An arginine projecting from a loop, with a long aliphatic stem and a charged tip, was the most distinctive residue of this site on the bacterial target, known as Vegetative protein. Facing it was an 81-residue minibinder.

Target: MAKKHSSSNPNNMISLPQGCPVEGCGKKAKRAGFCEEHFNWFKAGLVNRKGEKPSDFDKKLQSYQRKKAA

Starting binder: SEEDYDPEAVIRAGEALIARARRAGLPAVVSRRTWDIMMAVLFRLYRERNAYKANGMTREAARTKALIDRLVANLDNVKVQ

Here is the predicted structure of the unmutated complex.
């Protein structure tokens, strides 16, 4: 039973600059390896260069969303 | 560590690489490690710019943005190998 080739199994983590590295996203990279929305998160300090969320992410996101919704 | 890289040196190196690749008619290619360094510098520059803006330091924020724009252009014009 050949179990390879049945999948997009190469990198199950993040991909090279071909897709947004934020967990669960994977959209086409637009700027610096991120999709447009998550590049805005990166600029605001919500995620690091690998798209990882800091321990205070929820606080930062709340503040960011308030500014965006205004 | 990542915070020890000189942003302007990283930016100039990327610009030189891209210029050389264009003269040769080839794509500009960087290693994963080089990409990670460029991204680390970019993260630091945005943190600095955000801090300058929060403190009303408009000139410093503008200077930092100029570096950011150059680095983002580099990132958008390279391929990772």
């Amino acid at each position: 039973m050949a179990k390879k080739h049945s999948s997009s199994n190469p990198n199950n983590m993040i991909s090279l600059p071909q897709g947004c590295p934020v967990e669960g996203c994977g959209k086409k990279a637009k700027r610096a390896g991120f999709c447009e929305e998550h590049f805005n998160w990166f600029k605001a300090g919500l995620v690091n260069r690998k798209g990882e969320k800091p321990s205070d992410f929820d606080k930062k996101l709340q503040s960011y969303q308030r500014k965006k919704a205004a | 560590s990542e915070e020890d890289y000189d942003p302007e040196a990283v930016i100039r190196a990327g610009e030189a690489l891209i210029a050389r690749a264009r003269r040769a008619g080839l794509p500009a290619v960087v290693s994963r490690r080089t990409w990670d360094i460029m991204m680390a510098v970019l993260f630091r520059l945005y943190r600095e710019r955000n801090a300058y803006k929060a403190n009303g330091m408009t000139r410093e924020a503008a200077r930092t943005k100029a570096l950011i724009d150059r680095l983002v252009a580099n990132l958008d014009n390279v391929k990772v190998q």

All structures, and the effect of each sequence change, were computed predictions rather than measurements.

That arginine, target R49, paired with binder E2 and lay against M39 and A40 of the binder's helix 2. Further along the helix, L42, F43 and Y46 gathered around target F42, while L75 and D76 of helix 3 met the target loop carrying R31 and A32. Every edit was made in the binder, on the best design to that point, the parent sequence.

## Mutant 1

D36A/A40L/L42H/D76L changed two neighbours of target R49, the leucine against target F42, and the aspartate that held target R31 and the A32 backbone. For this binder, predicted association was strongly disfavored relative to the parent sequence. No reliable pose emerged, and the blame could not be divided among the edits.

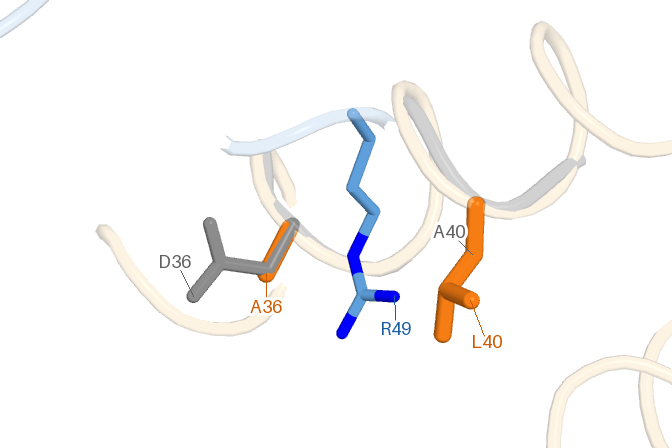
A40L and D36A overlaid on the parent pose near target R49, with old side chains gray, new ones orange and target residues blue. Throughout, dashed lines are the polar contacts of just the one model drawn; the discussion ignores those that don't recur across predictions.

## Mutant 2

In D36N/F43W/Y46H/L75I, both original aromatics had rested on target F42, D36 had grazed target R49, and L75 had covered target A32. Predicted binding was much lower, and the binder could not be placed with confidence. Disturbing the cover over target F42 was one plausible cause.

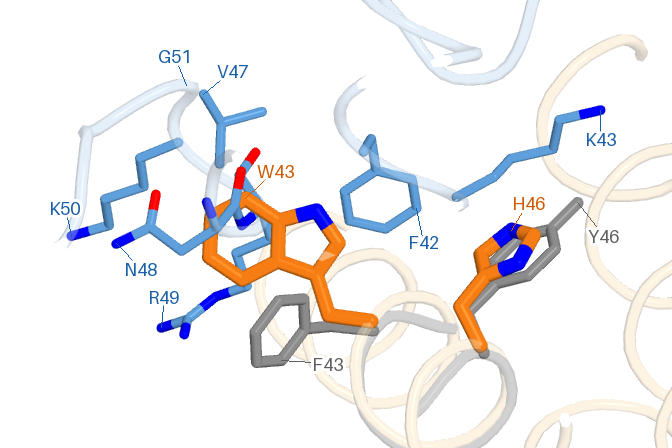
F43W and Y46H overlaid on the parent pose, with target F42, K43, N48 and R49.

## Mutant 3

E2A/R32K removed the loop glutamate's salt bridge to target R49 and shortened a helix 2 residue that brushed target L16. Judged against the parent sequence, it conferred diminished binding in the prediction. The pose was uncertain, so the lost charge pair remained only a suspect.

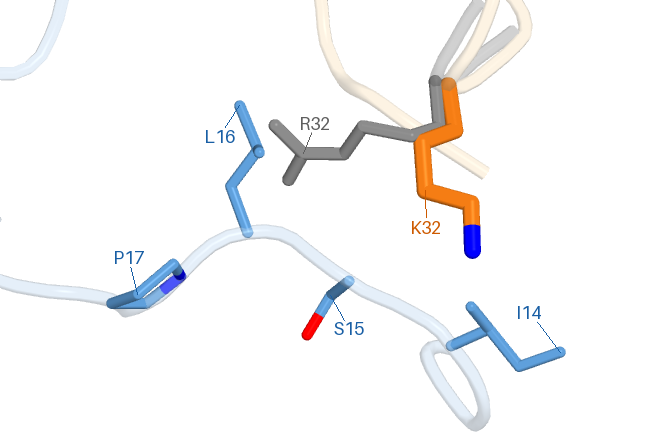
R32K beside target I14, S15, L16 and P17.

## Mutant 4

R32A/L42F/N50E/D76R altered residues that met target L16, F42, the K43 backbone and R31, respectively. Basically, it pushed predicted binding sharply downward. No dependable geometry remained, though an arginine facing target R31 could have turned attraction into repulsion.

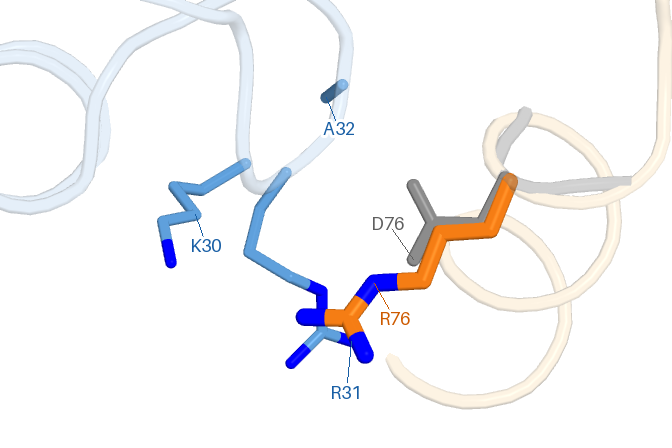
D76R overlaid on the parent pose, facing target K30, R31 and A32.

## Mutant 5

D36N/D76E neutralized the aspartate at the fringe of target R49 and lengthened the one paired with target R31. The modelled complex appeared less stable than the parent's and had no well-defined arrangement. Reach may have mattered at position 76, or charge at position 36.

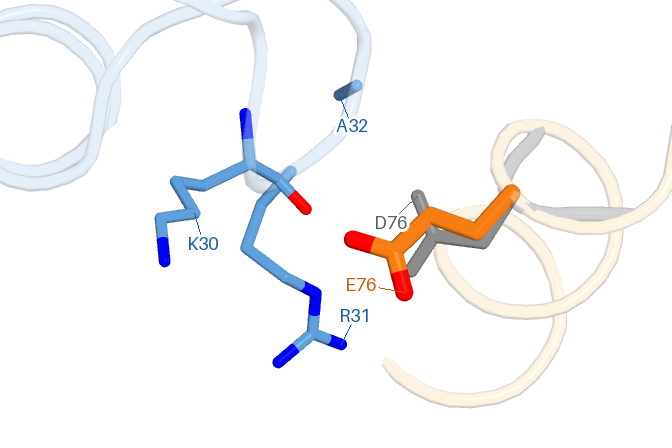
D76E overlaid on the parent pose, near target K30, R31 and A32.

## Mutant 6

E2W/N50W replaced the salt bridge partner of target R49 and the asparagine hydrogen-bonded to the target K43 backbone. It appeared to impair predicted binding. Where the tryptophans sat was unresolved, but neither was likely to reproduce the polar contact it displaced.

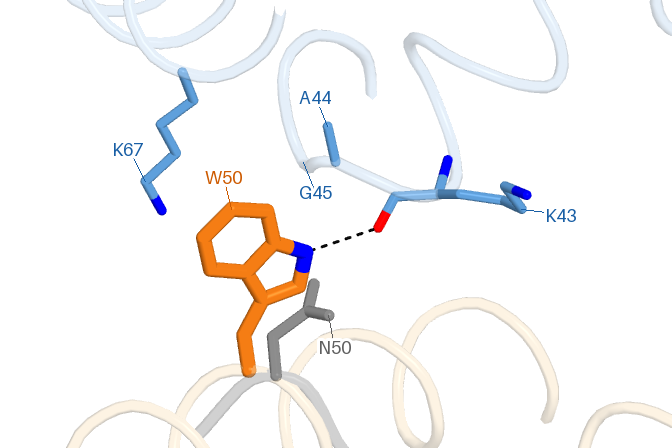
N50W with target K43, A44, G45 and K67.

## Mutant 7

L75W enlarged the helix 3 leucine lying on target A32. For the binder carrying it, computed association was disfavored relative to the parent sequence. Although no trustworthy pose resulted, this single edit suggested that an indole was too bulky so close to the target loop.

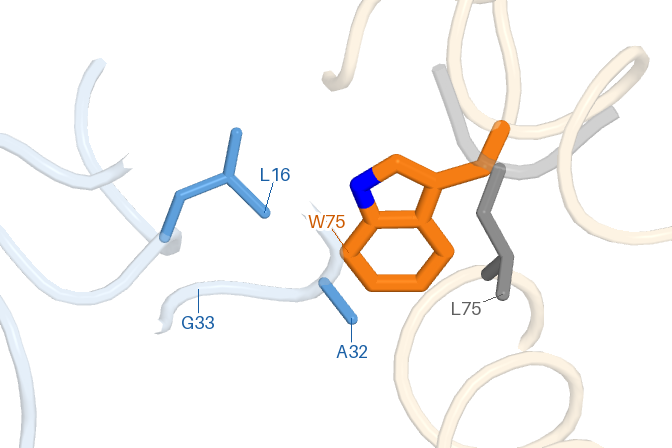
L75W near target L16, A32 and G33.

## Mutant 8

R32M/L42M put methionine at a glancing contact with target L16 and a firmer one with target F42. Modelled binding was lower, with the docking left uncertain. A flexible chain may have fitted the target ring less well than branched leucine, though the edits were not separated here.

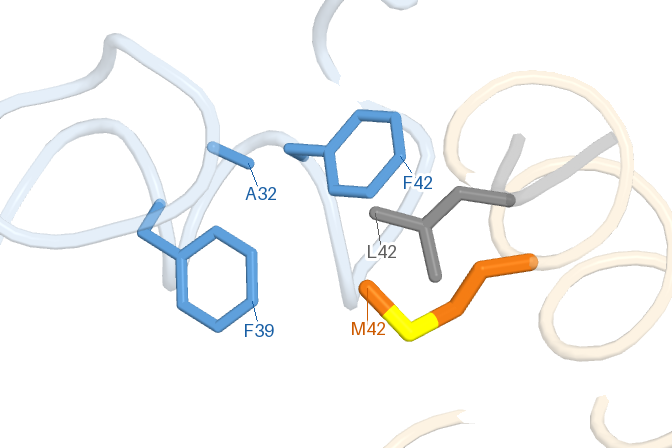
L42M among target A32, F39 and F42.

## Mutant 9

V80A trimmed the strand 2 valine that leaned on target P17. Compared with the parent sequence, it conferred improved predicted binding and was carried forward. The alanine had no persistent target contact, while binder D36 gained a salt bridge to target R49. Perhaps the smaller side chain let the binder settle differently.

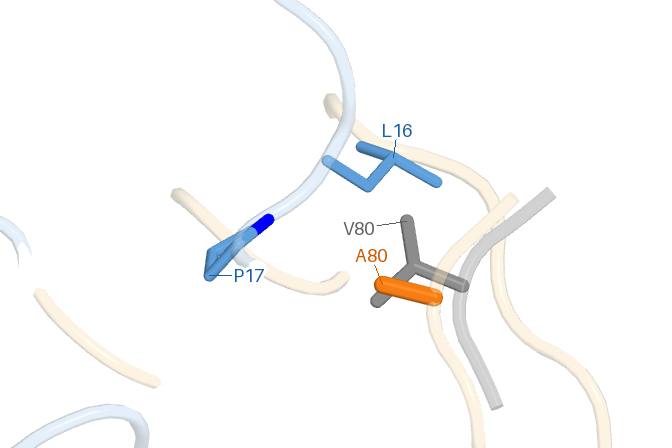
V80A beside target L16 and P17.

## Mutant 10

E2Y/D76I exchanged the acids paired with target R49 and R31 for uncharged side chains. It drove expected binding far downward and left no credible pose. Giving up both salt bridges to this basic surface was the likely cost.

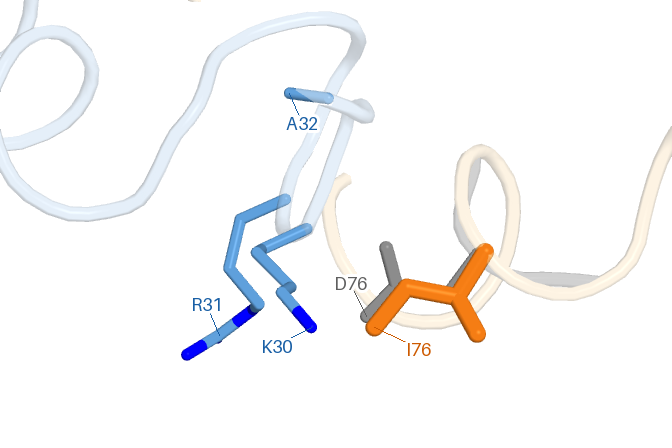
D76I overlaid on the parent pose, opposite target K30, R31 and A32.

## Mutant 11

F43E/A54E placed two glutamates on helix 2, where the phenylalanine had touched target F42 and N48 and the alanine had no regular partner. The predicted complex appeared far more stable, and this became the parent sequence. Binder E43 kept both neighbours and also lay against target R49, forming a salt bridge with its side chain and a hydrogen bond with its backbone. Glutamate apparently supplied enough carbon for packing while adding a complementary charge. Binder E54 made no lasting contact, so E43 was the likelier contributor, although it was not tested alone.

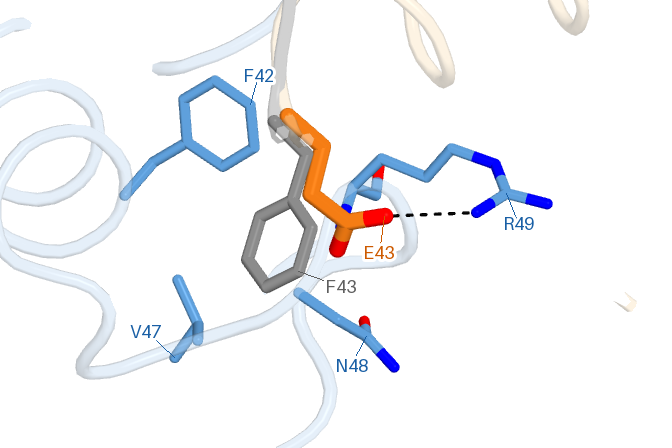
F43E with target F42, V47, N48 and R49.

## Mutant 12

D36T/M39E/L42R/D76K changed a light contact with target R49, the methionine between target A32 and R49, the leucine on target F42, and the partner of target R31. It appeared to impair modelled binding severely, and no convincing placement was found. Burying charges in the nonpolar patch and setting lysine against arginine could both have contributed.

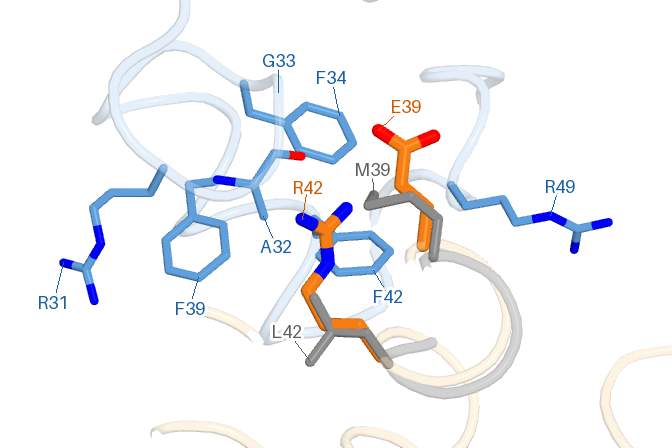
M39E and L42R overlaid on the parent pose, with target A32, F34, F39, F42 and R49.

## Mutant 13

D36E/E43K lengthened the acid skimming target R49 and reversed the charge of the one gripping it. Association was predicted to be heavily disfavored relative to the parent sequence. The structure was indeterminate, but lysine could neither pair with arginine nor accept a backbone hydrogen bond, which probably mattered.

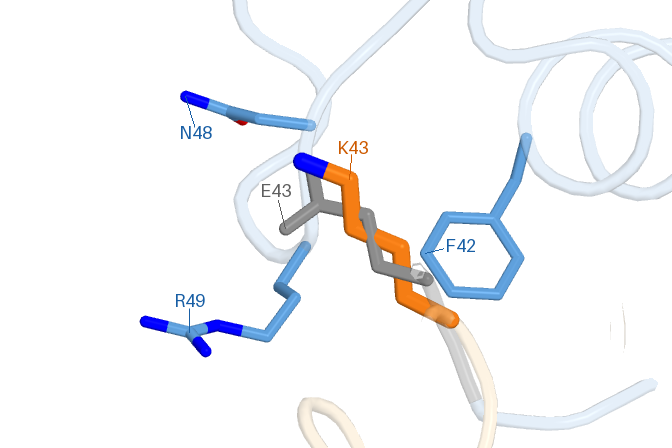
E43K near target F42, N48 and R49.

## Mutant 14

E2L/R59A/K65E/K79L changed residues in the loop, helix 3 and strand 2, none of which consistently touched the target in this parent. Predicted binding was higher, and all four edits were kept. Binder L2 just reached target R49, binder L79 grazed target L16, and the other two still had no regular partner. Such faint contacts did not explain the gain.

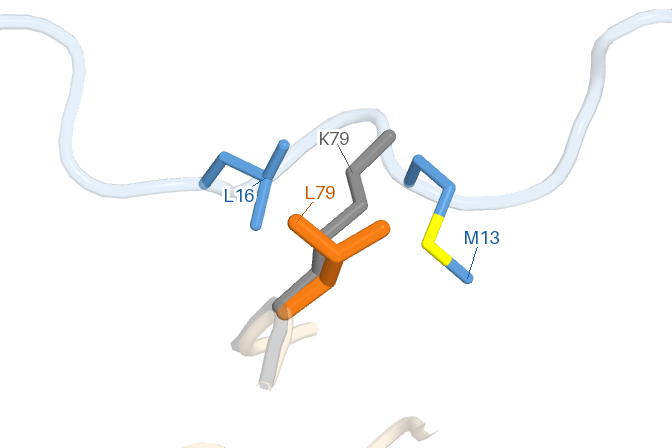
K79L near target M13 and L16, with the previous binder overlaid on the new pose.

## Mutant 15

A80T changed a residue whose backbone was by then hydrogen-bonded to that of target L16. It conferred essentially no change in computed binding, so the parent sequence stayed. The backbone bond shifted to target S15, and binder E54 gained a salt bridge to target K67. A main-chain contact plausibly tolerated either small side chain.

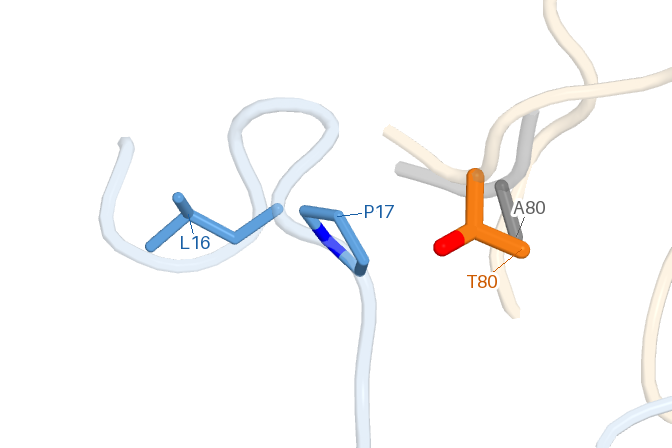
A80T beside target L16 and P17.

## Mutant 16

A40E/E43Y/D76P/A80V altered two residues against target R49 and two bonded to the target backbone, at A32 and L16. Together they pushed predicted binding steeply downward. Binder E40 formed a salt bridge with target R49, but binder Y43 lost that arginine, keeping only target F42 and N48. The proline made no stable contact, and the valine rested on target S15. Binder D36 also settled against target R49, while binder V72 left target F39. The new charge pair seemingly could not compensate for the lost backbone hydrogen bonds.

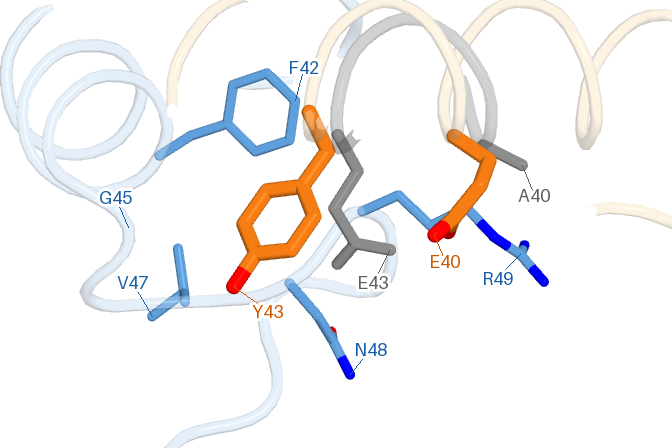
E43Y and A40E with target F42, N48 and R49.

## Mutant 17

Q81Y replaced the terminal glutamine, which lightly touched target S15. The modelled complex appeared about as stable as the parent's, and the edit was not retained. Tyrosine made fuller contact with target S15 while binder V72 lost target F39, changes that either cancelled or mattered little.

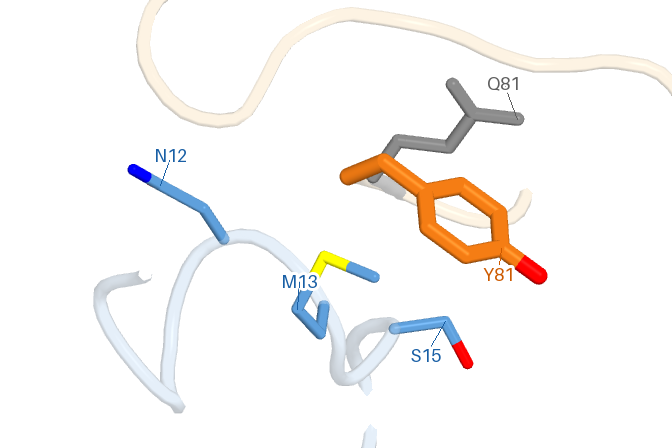
Q81Y beside target N12, M13 and S15.

## Mutant 18

L42M, this time alone, changed the leucine against target F42. It appeared to impair predicted binding. Methionine still met the ring, but binder V72 moved from target F39 to R31, and binder L75 and D76 both released target A32. Leucine's shape probably helped keep helix 3 seated, consistent with mutant 8.

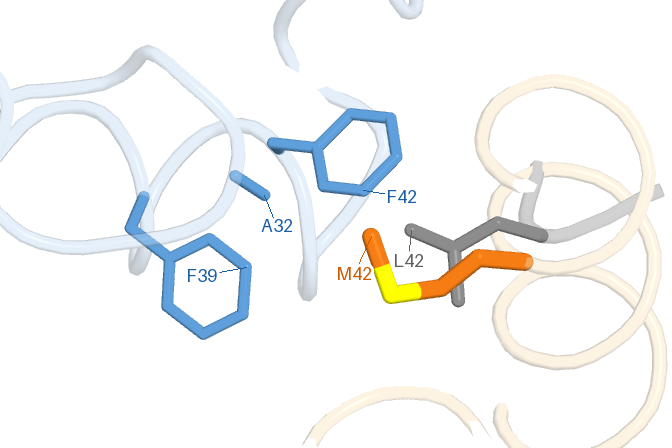
L42M with target A32, F39 and F42.

## Mutant 19

A40P replaced the helix 2 alanine lying against target R49. For this binder, predicted association was disfavored relative to the parent sequence. Proline kept that contact, yet binder V72 lost target F39, and binder L75 and D76 lost target A32. Lacking an amide hydrogen, proline may have distorted helix 2 and displaced its neighbour.

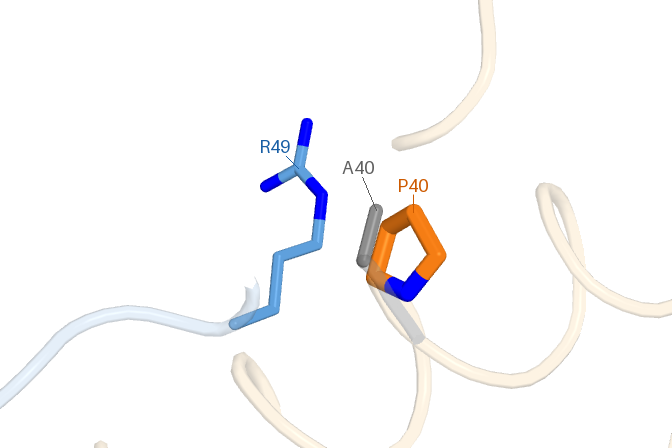
A40P against target R49.

## What the predictions favored

The best design was mutant 14, which carried E2L/F43E/A54E/R59A/K65E/K79L/V80A. It had a confidently modelled interface and was predicted to bind far better than the starting binder.

Final binder: SLEDYDPEAVIRAGEALIARARRAGLPAVVSRRTWDIMMAVLERLYRERNAYKENGMTAEAARTEALIDRLVANLDNVLAQ

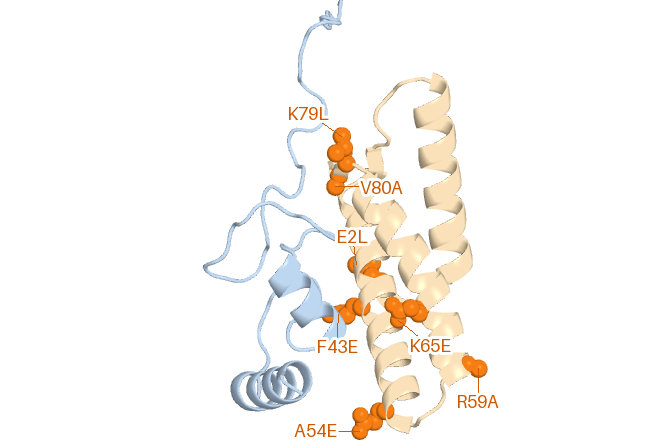
The final complex, with the target pale blue, the binder pale orange and side chains that differ from the start as orange spheres.

The predictions favored an unbroken helix 2 with glutamate at binder position 43, engaging both the charge and the backbone of target R49. Around it they favored nonpolar packing: binder W35 on target P17 and A32, binder M39 and A40 along target R49, binder L42 on target F42, and binder Y46 across target F39, F42 and K43. At the margins, binder N50 and D76 supplied short polar side chains for hydrogen bonds to the target backbone, although their value was inferred only from combined edits. Leucine suited binder position 75, and alanine or threonine suited position 80.

The choices to avoid in the binder, on single-edit predictions, were proline at 40, methionine at 42 and tryptophan at 75. The combined edits also argued against charges in the nonpolar patch, against giving up the acids at 43 and 76, and against positive side chains facing target R31 or R49.